# Changing a nanobody against the toxin RelE

Our target is RelE, the toxin of a bacterial addiction module. Its site is a largely helical surface bordered by a strand, and our binder is a nanobody.

Target sequence: MKVIVRAKAKDDIDDLFAWIAKDNSTVAIKMVVNVHAHINRLETDGLAHMGHAGTVAGTLELVVYPYIIVYKVYERREIVIISVVHGARNR

Starting nanobody: QVQLVESGGGLVQAGGSLRLSCVVSGSISSTSIMGWYRQAPGKQRELVAAILSSGTQAYVDSVKGRFTISKDNAKKTVYLQMNSLKPEDTADYFCNLYTNIGGVPNVWGQGTQVTVSS

Predicted structure:
């Protein structure tokens, strides 16, 4: 599987990094590393569908507490990371 | 394979400046995190500054306003400009590249020593 991180998702990761770094830059890095690690698991054969059905039809959601990775699996063996949102603001 | 080579450390008087360089050999992912860490004798390695592929930067409080992290994508190099150096900045400085997406996870350089004398 090939993972493509869309601009919106990159912006979301930048935003959570900057937000957390206001208080603790070490925690900010650890969170981004954890988000990246979960995204990387989706590249592993058989793990592309390990997320649960998302609130938007055709999407999947992978929880990296307190964040949620929203993604979609396409037939060309591609995974697109659409957004990364805070679970408390899941609406 | 990805390798990191630091340079630019040395002995400097308090109030002085140094610029550290970290040259990356190999491919850098568009989702990479690059950072500088330091370790003083008897202490744990701690974050100094980090930069995302987007250019977003973060600094620990003790270096804000004095240190600047930057990158040159064409040269595959990350810099740490250290101004107004203090004796407490004395440490080995390590470059780190982290990415798990389409790249090599968690690579460290060999370190470069910075010594700040009073």
């Amino acid at each position: 599987m090939k993972v493509i991180v869309r601009a919106k998702a990159k912006d979301d990761i930048d935003d959570l990094f900057a937000w957390i770094a206001k208080d603790n830059s070490t925690v900010a890095i650890k969170m981004v590393v954890n988000v990246h690690a979960h995204i990387n698991r989706l590249e592993t054969d058989g793990l592309a569908h390990m997320g649960h059905a998302g609130t938007v039809a055709g999407t999947l959601e992978l929880v990296v507490y307190p964040y949620i990775i929203v993604y979609k699996v396409y037939e060309r063996r591609e995974i697109v990371i659409i957004s990364v949102v805070h679970g408390a603001r899941n609406r | 394979q990805v390798q990191l080579v630091e340079s630019g450390g040395g002995l400097v008087q308090a109030g002085g400046s140094l610029r550290l360089s970290c040259v990356v050999s190999g491919s850098i992912s568009s989702t990479s995190i690059m950072g500088w860490y330091r370790q003083a004798p008897g202490k744990q390695r701690e974050l100094v500054a980090a930069i995302l592929s987007s250019g977003t930067q973060a600094y620990v409080d003790s270096v804000k306003g004095r240190f600047t992290i930057s990158k040159d994508n064409a040269k595959k190099t990350v810099y740490l400009q250290m101004n107004s150096l203090k004796p407490e900045d004395t440490a080995d400085y390590f470059c780190n590249l982290y990415t798990n997406i389409g790249g090599v996870p968690n690579v460290w350089g060999q370190g470069t020593q910075v010594t700040v004398s009073s």

Every structure here is modelled, and every binding effect is a prediction rather than a measurement. Numbering is sequential along each chain, without an antibody scheme.

At the start, the binder's CDR2 covers target D14, F17 and I29, while its framework residue L47 rests on target S25, T26 and I29. CDR1 reaches target V5, V32 and H36, and CDR3 follows the target helix from V33 to N40.

## 1. Y98->N and N100->A

Can a mutant with Y98->N and N100->A, both in CDR3, out-bind the starting nanobody? Yes, it is predicted to, and both changes carry forward.

Binder Y98 lies against target V33, whereas the smaller N98 only grazes target I29 and V33. Binder A100 gives up the asparagine's packing on target A37 and N40 but keeps the backbone hydrogen bond to N40. Binder T99 and G102 gain backbone bonds to target H36 and N40 respectively, and binder I101 reaches target V5, although binder T31 loses its bond to target H36. Smaller side chains may let the loop settle closer, but we cannot credit either change alone.

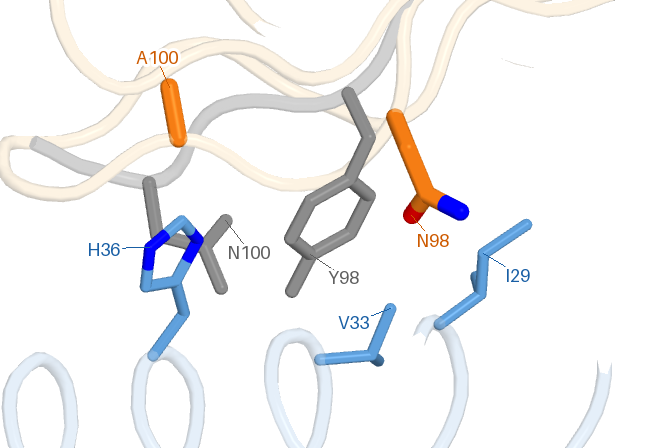
Y98->N and N100->A near target I29, V33 and H36, with the old binder laid onto the new pose, old side chains gray, new ones orange and target residues blue. These views use one predicted model apiece and draw its polar contacts as dashes; the text follows the consensus of the predictions, so the two can differ.

## 2. A50->D

True or false: with A50->D in CDR2, the nanobody no longer binds as well as the best design so far? True, it is predicted to bind far less well, so A50 stays.

The alanine sits against target I29. The mutant yields no reliable pose, so we cannot read its contacts, but burying a charge beside a hydrophobic side chain is probably costly.

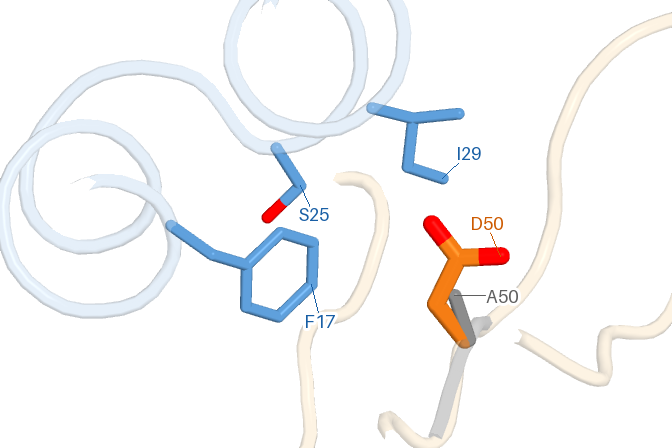
A50->D laid onto the earlier design's pose, with target F17, S25 and I29.

## 3. A58->W and N98->F

Does pairing A58->W in CDR2 with N98->F in CDR3 sacrifice binding strength? Yes, predicted strength falls sharply, and neither change is kept.

Binder A58 touches target F17 and S25, while W58 meets target F17, A18 and A21. Binder F98 rests on target I29, which the asparagine only brushes. The pose shifts: binder T31 and S53 gain contacts with target H36, but binder A50 leaves target I29 and binder T56 leaves target F17. Added bulk may displace CDR2, though either ring could be responsible.

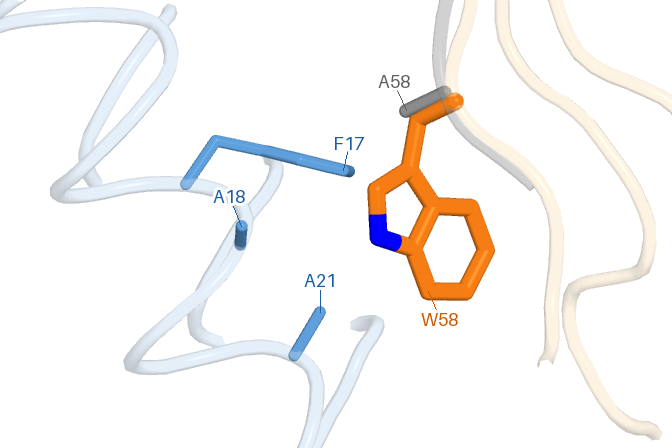
A58->W with target F17, A18 and A21, the old binder laid onto the new pose.

## 4. T31->E

Is complex formation favoured or disfavoured by T31->E in CDR1? Disfavoured, in the model, so we keep T31.

The threonine lies against target K10. You might expect glutamate to pair with that lysine, yet it only skims target K10 and H36. Binder A100 gains contact with target H36, but binder S30 and T99 lose their hydrogen bonds to target K10 and H36, and binder I101 leaves target V5. The longer side chain seems to unsettle its neighbours.

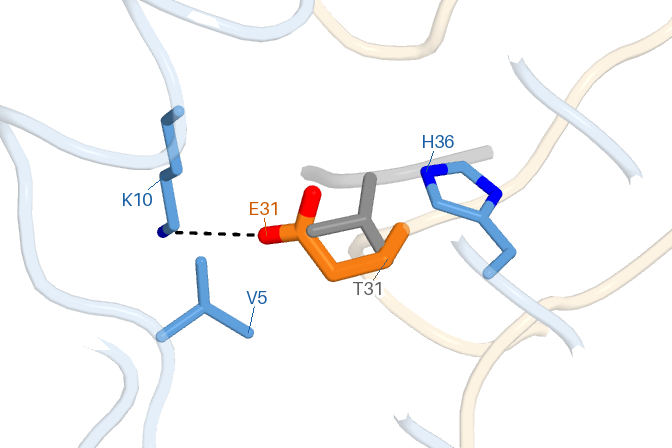
T31->E with target V5, K10 and H36.

## 5. I33->W

Should the CDR1 mutant I33->W bind worse than the best design so far? Yes, it is expected to bind far worse, and I33 remains.

The isoleucine contacts target V32, and tryptophan spreads across target V32, V33 and H36. Although binder A100 gains contact with target H36, binder T99 and G102 lose their backbone bonds to that helix. The large ring plausibly wins its extra surface by crowding CDR3.

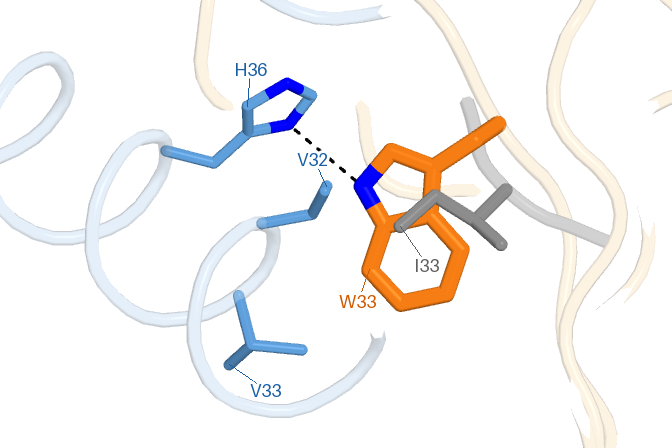
I33->W with target V32, V33 and H36.

## 6. T99->R

Can the CDR3 mutant T99->R out-bind the best design so far? No, the prediction is roughly a tie, so T99 stays.

Both residues bond to target H36 through the backbone, which needs no particular side chain. Arginine also lies along target H36 and A37, but the cost of restraining such a flexible residue may cancel the gain.

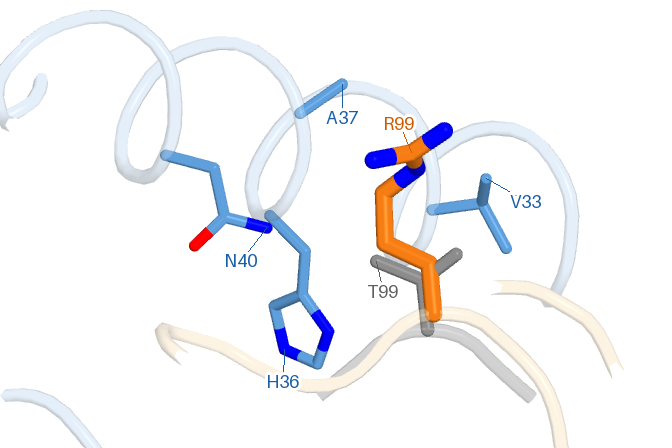
T99->R with target V33, H36, A37 and N40.

## 7. T31->K

True or false: T31->K in CDR1 leaves the nanobody binding less well? True, according to the model, and the change is dropped.

The lysine trades threonine's contact with target K10 for packing and a backbone bond at target H36, plus a hydrogen bond to target N40. Yet binder S30, T99 and I101 lose the same contacts as with glutamate. Since opposite charges do similar damage, this position probably prefers a compact residue.

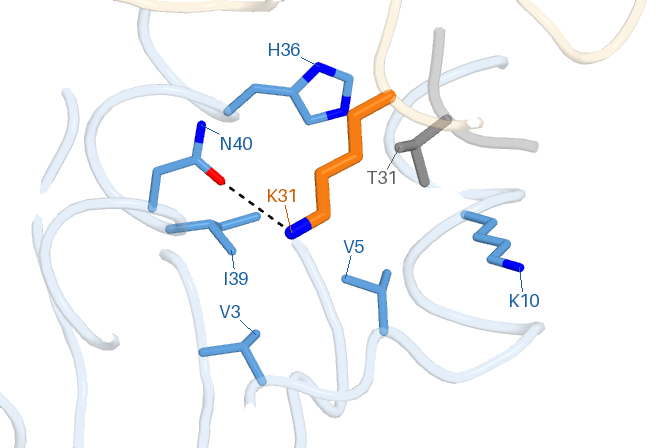
T31->K with target V3, V5, K10, H36, I39 and N40.

## 8. S30->D

Does S30->D in CDR1 sacrifice binding strength? No, predicted strength improves, and D30 carries forward.

Serine's hydrogen bond to target K10 becomes a salt bridge. Aspartate is still short, so it likely adds attraction to the lysine's positive charge without disturbing the loop.

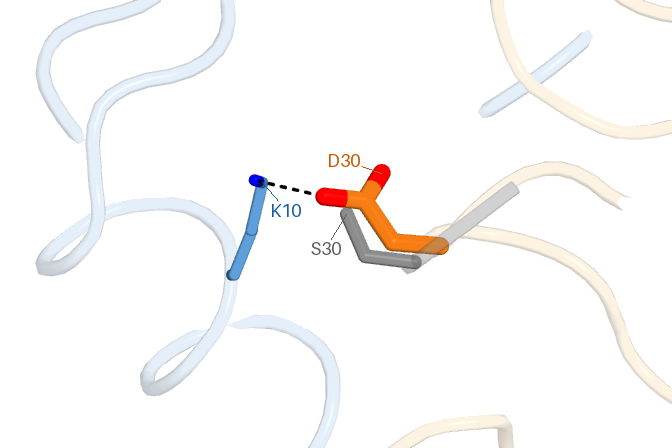
S30->D with target K10.

## 9. S32->Y

Does S32->Y, also in CDR1, favour or disfavour the complex? It is computed to favour it, and this mutant becomes the best design so far.

Serine has no lasting contact with the target, and tyrosine only brushes target H36. Around it, binder I33 gains packing on target F17 and I29, and binder N98 gains a hydrogen bond to target H36. In exchange, binder T99 and I101 lose contacts with that histidine, and binder A100 loses its backbone bond to target N40. The ring may help indirectly, by positioning its neighbours.

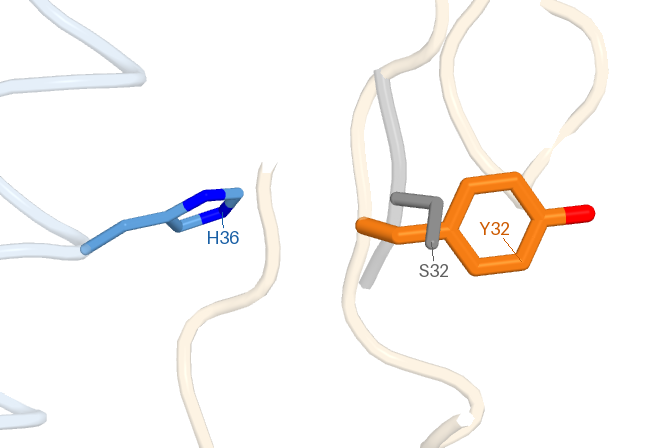
S32->Y with target H36.

## 10. Y32->T and I101->F

Should we expect weaker binding from Y32->T in CDR1 together with I101->F in CDR3? Yes, far weaker by prediction, so both changes are discarded.

Binder T32 loses the light touch on target H36, and binder F101 abandons target V3 and V5 for target N40. Binder T31 and A100 gain helix contacts, but binder I33 leaves target F17, and binder T56 and N98 lose hydrogen bonds to target D14 and H36. Losing the tyrosine or the hydrophobic contact with the strand could each explain the result.

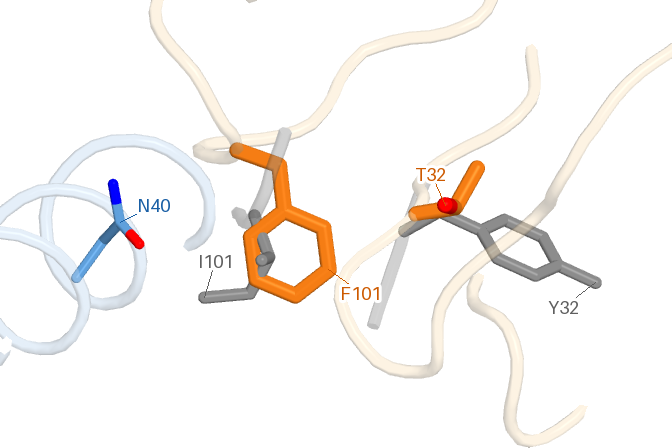
Y32->T and I101->F with target N40, the old binder laid onto the new pose.

## 11. L52->K

Can L52->K in CDR2 beat the best design so far? No, modelled binding is about level, and we retain L52.

Lysine's hydrocarbon stem preserves leucine's packing on target D14 and F17 and reaches target I13, while its tip forms a salt bridge with target D14. However, binder L47 leaves target T26, and binder G102 loses its bond to target N40. These losses, or the cost of stripping water from the charges, may offset the bridge.

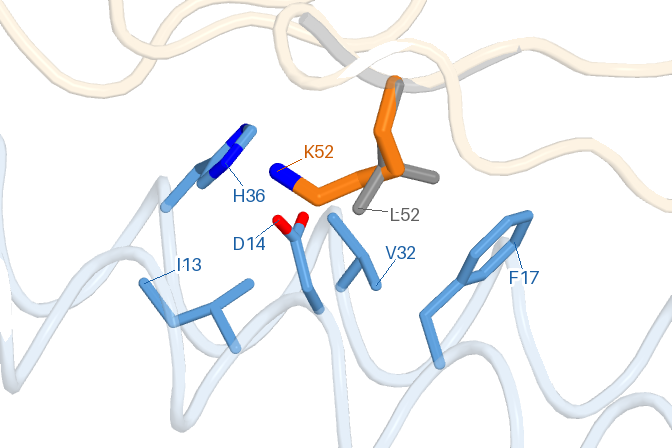
L52->K with target I13, D14, F17, V32 and H36.

## 12. G102->A

True or false: with G102->A in CDR3, binding falls below that of the best design so far? True, it is predicted to weaken, so G102 stays.

Glycine makes backbone hydrogen bonds to target N40 and E43, which alanine scarcely reaches. Glycine allows close approaches and unusual backbone angles, and even a methyl group may interfere with those.

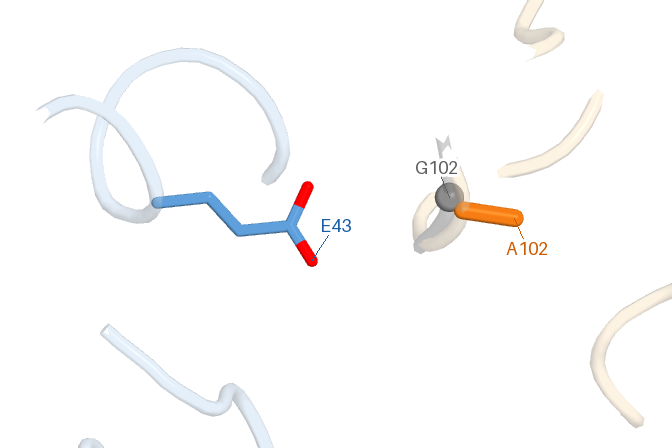
G102->A with target E43.

## 13. D30->R

Does D30->R in CDR1 cost binding strength? Yes, computed strength drops, and D30 is retained.

The salt bridge with target K10 gives way to a backbone hydrogen bond, and binder G102 loses its bond to target N40. Aspartate outperforms both serine and arginine here, which suggests that a negative charge facing the lysine is what helps.

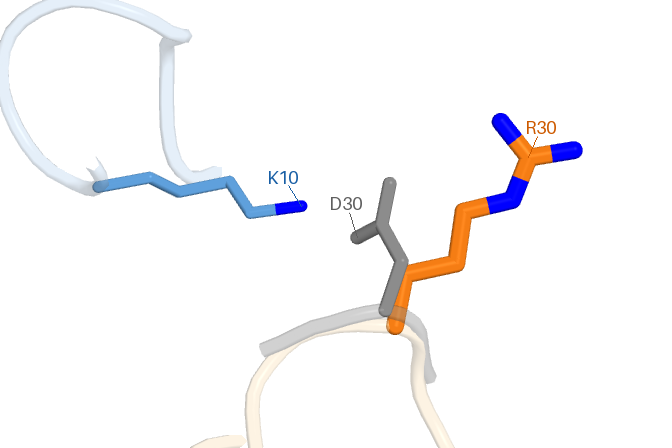
D30->R with target K10.

## 14. G103->P

Is complex formation favoured or disfavoured by G103->P in CDR3? Favoured, the model says, and P103 carries forward.

Neither residue holds a steady contact with the target, so direct contacts do not explain this. Binder A100 does regain its backbone bond to target N40. Proline restricts the backbone and may hold the loop in a suitable shape.

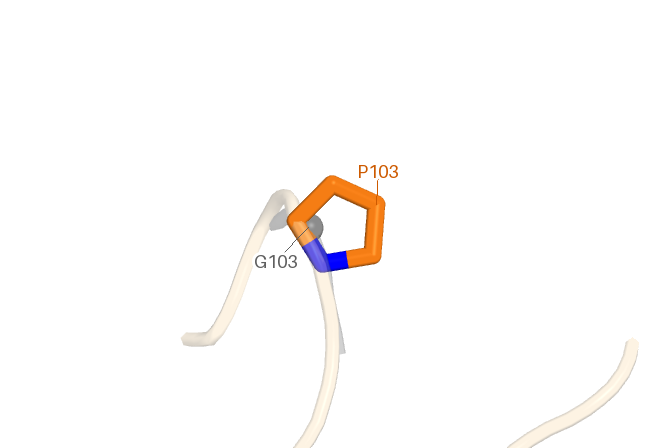
G103->P, with no target residue close enough to be drawn.

## 15. I101->L

Should the CDR3 mutant I101->L bind worse than the best design so far? No, it is expected to bind about equally, and I101 stays.

Isoleucine covers target V3 and V5, whereas leucine meets target V3 and E43, and binder T31 also leaves target V5. A similar aliphatic side chain seems acceptable while it still reaches part of the strand.

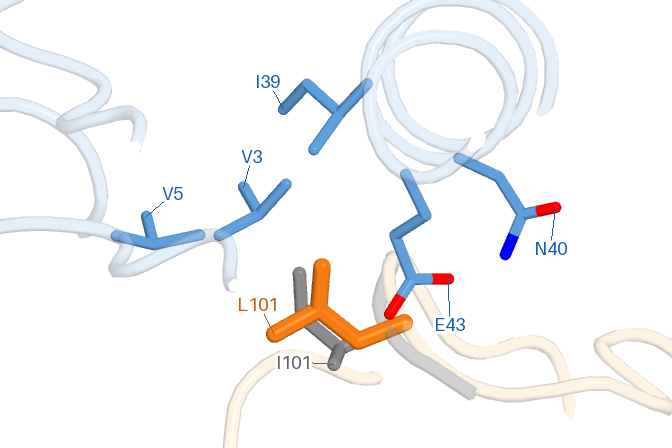
I101->L with target V3, V5, I39, N40 and E43.

## 16. Y32->L

Can the CDR1 mutant Y32->L out-bind the best design so far? No, it is predicted to fall far short, so we keep Y32.

Leucine sits more firmly on target H36 than tyrosine does. Yet binder D30 loses its salt bridge with target K10, binder T31 leaves target V5, and binder I33 leaves target F17. This supports the idea that tyrosine helps by arranging CDR1.

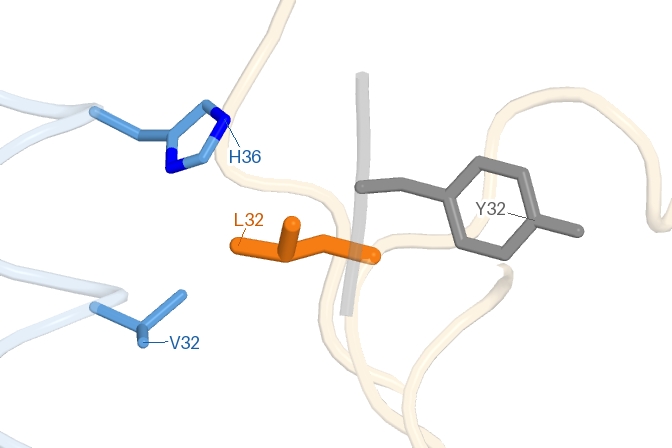
Y32->L with target V32 and H36.

## What does RelE want from a binder?

The best design overall carries S30->D, S32->Y, Y98->N, N100->A and G103->P. It is predicted to bind far better than the start, with a confidently modelled interface.

Final nanobody: QVQLVESGGGLVQAGGSLRLSCVVSGSISDTYIMGWYRQAPGKQRELVAAILSSGTQAYVDSVKGRFTISKDNAKKTVYLQMNSLKPEDTADYFCNLNTAIGPVPNVWGQGTQVTVSS

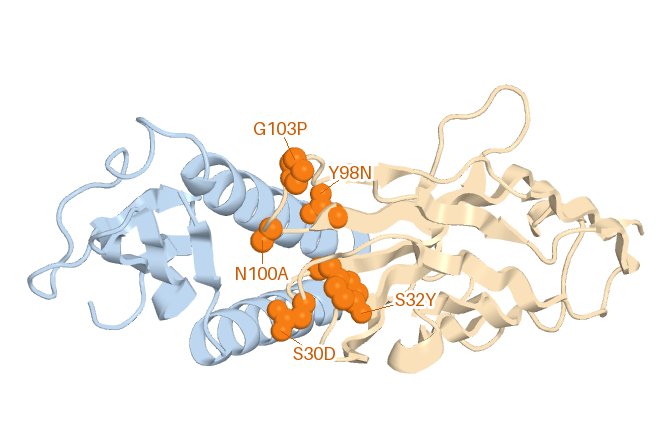
The whole final complex, with the target pale blue, the binder pale orange and side chains that differ from the start as orange spheres.

Over target F17, I29 and V32, the predictions favour modest hydrophobic side chains: binder I33, L47, A50, L52 and A58, with lysine tolerated at 52. Nearby, binder S54 and the backbone of binder Y59 hydrogen-bond to target D14 and S25 respectively.

In CDR1, they favour aspartate at 30 facing target K10, compact threonine at 31, and tyrosine at 32, apparently supporting the loop. In CDR3, they favour the small pair N98 and A100 against the target helix around H36 and N40, an aliphatic residue at 101 on the target strand, glycine at 102 for backbone bonds, and proline at 103.

On the binder, the predictions argue against aspartate at 50, arginine at 30, long charged residues at 31, leucine at 32, tryptophan at 33, alanine at 102, and large rings at 58 and 98 together. Above all, they favour side chains that fit without costing the neighbouring residues their hold on the target.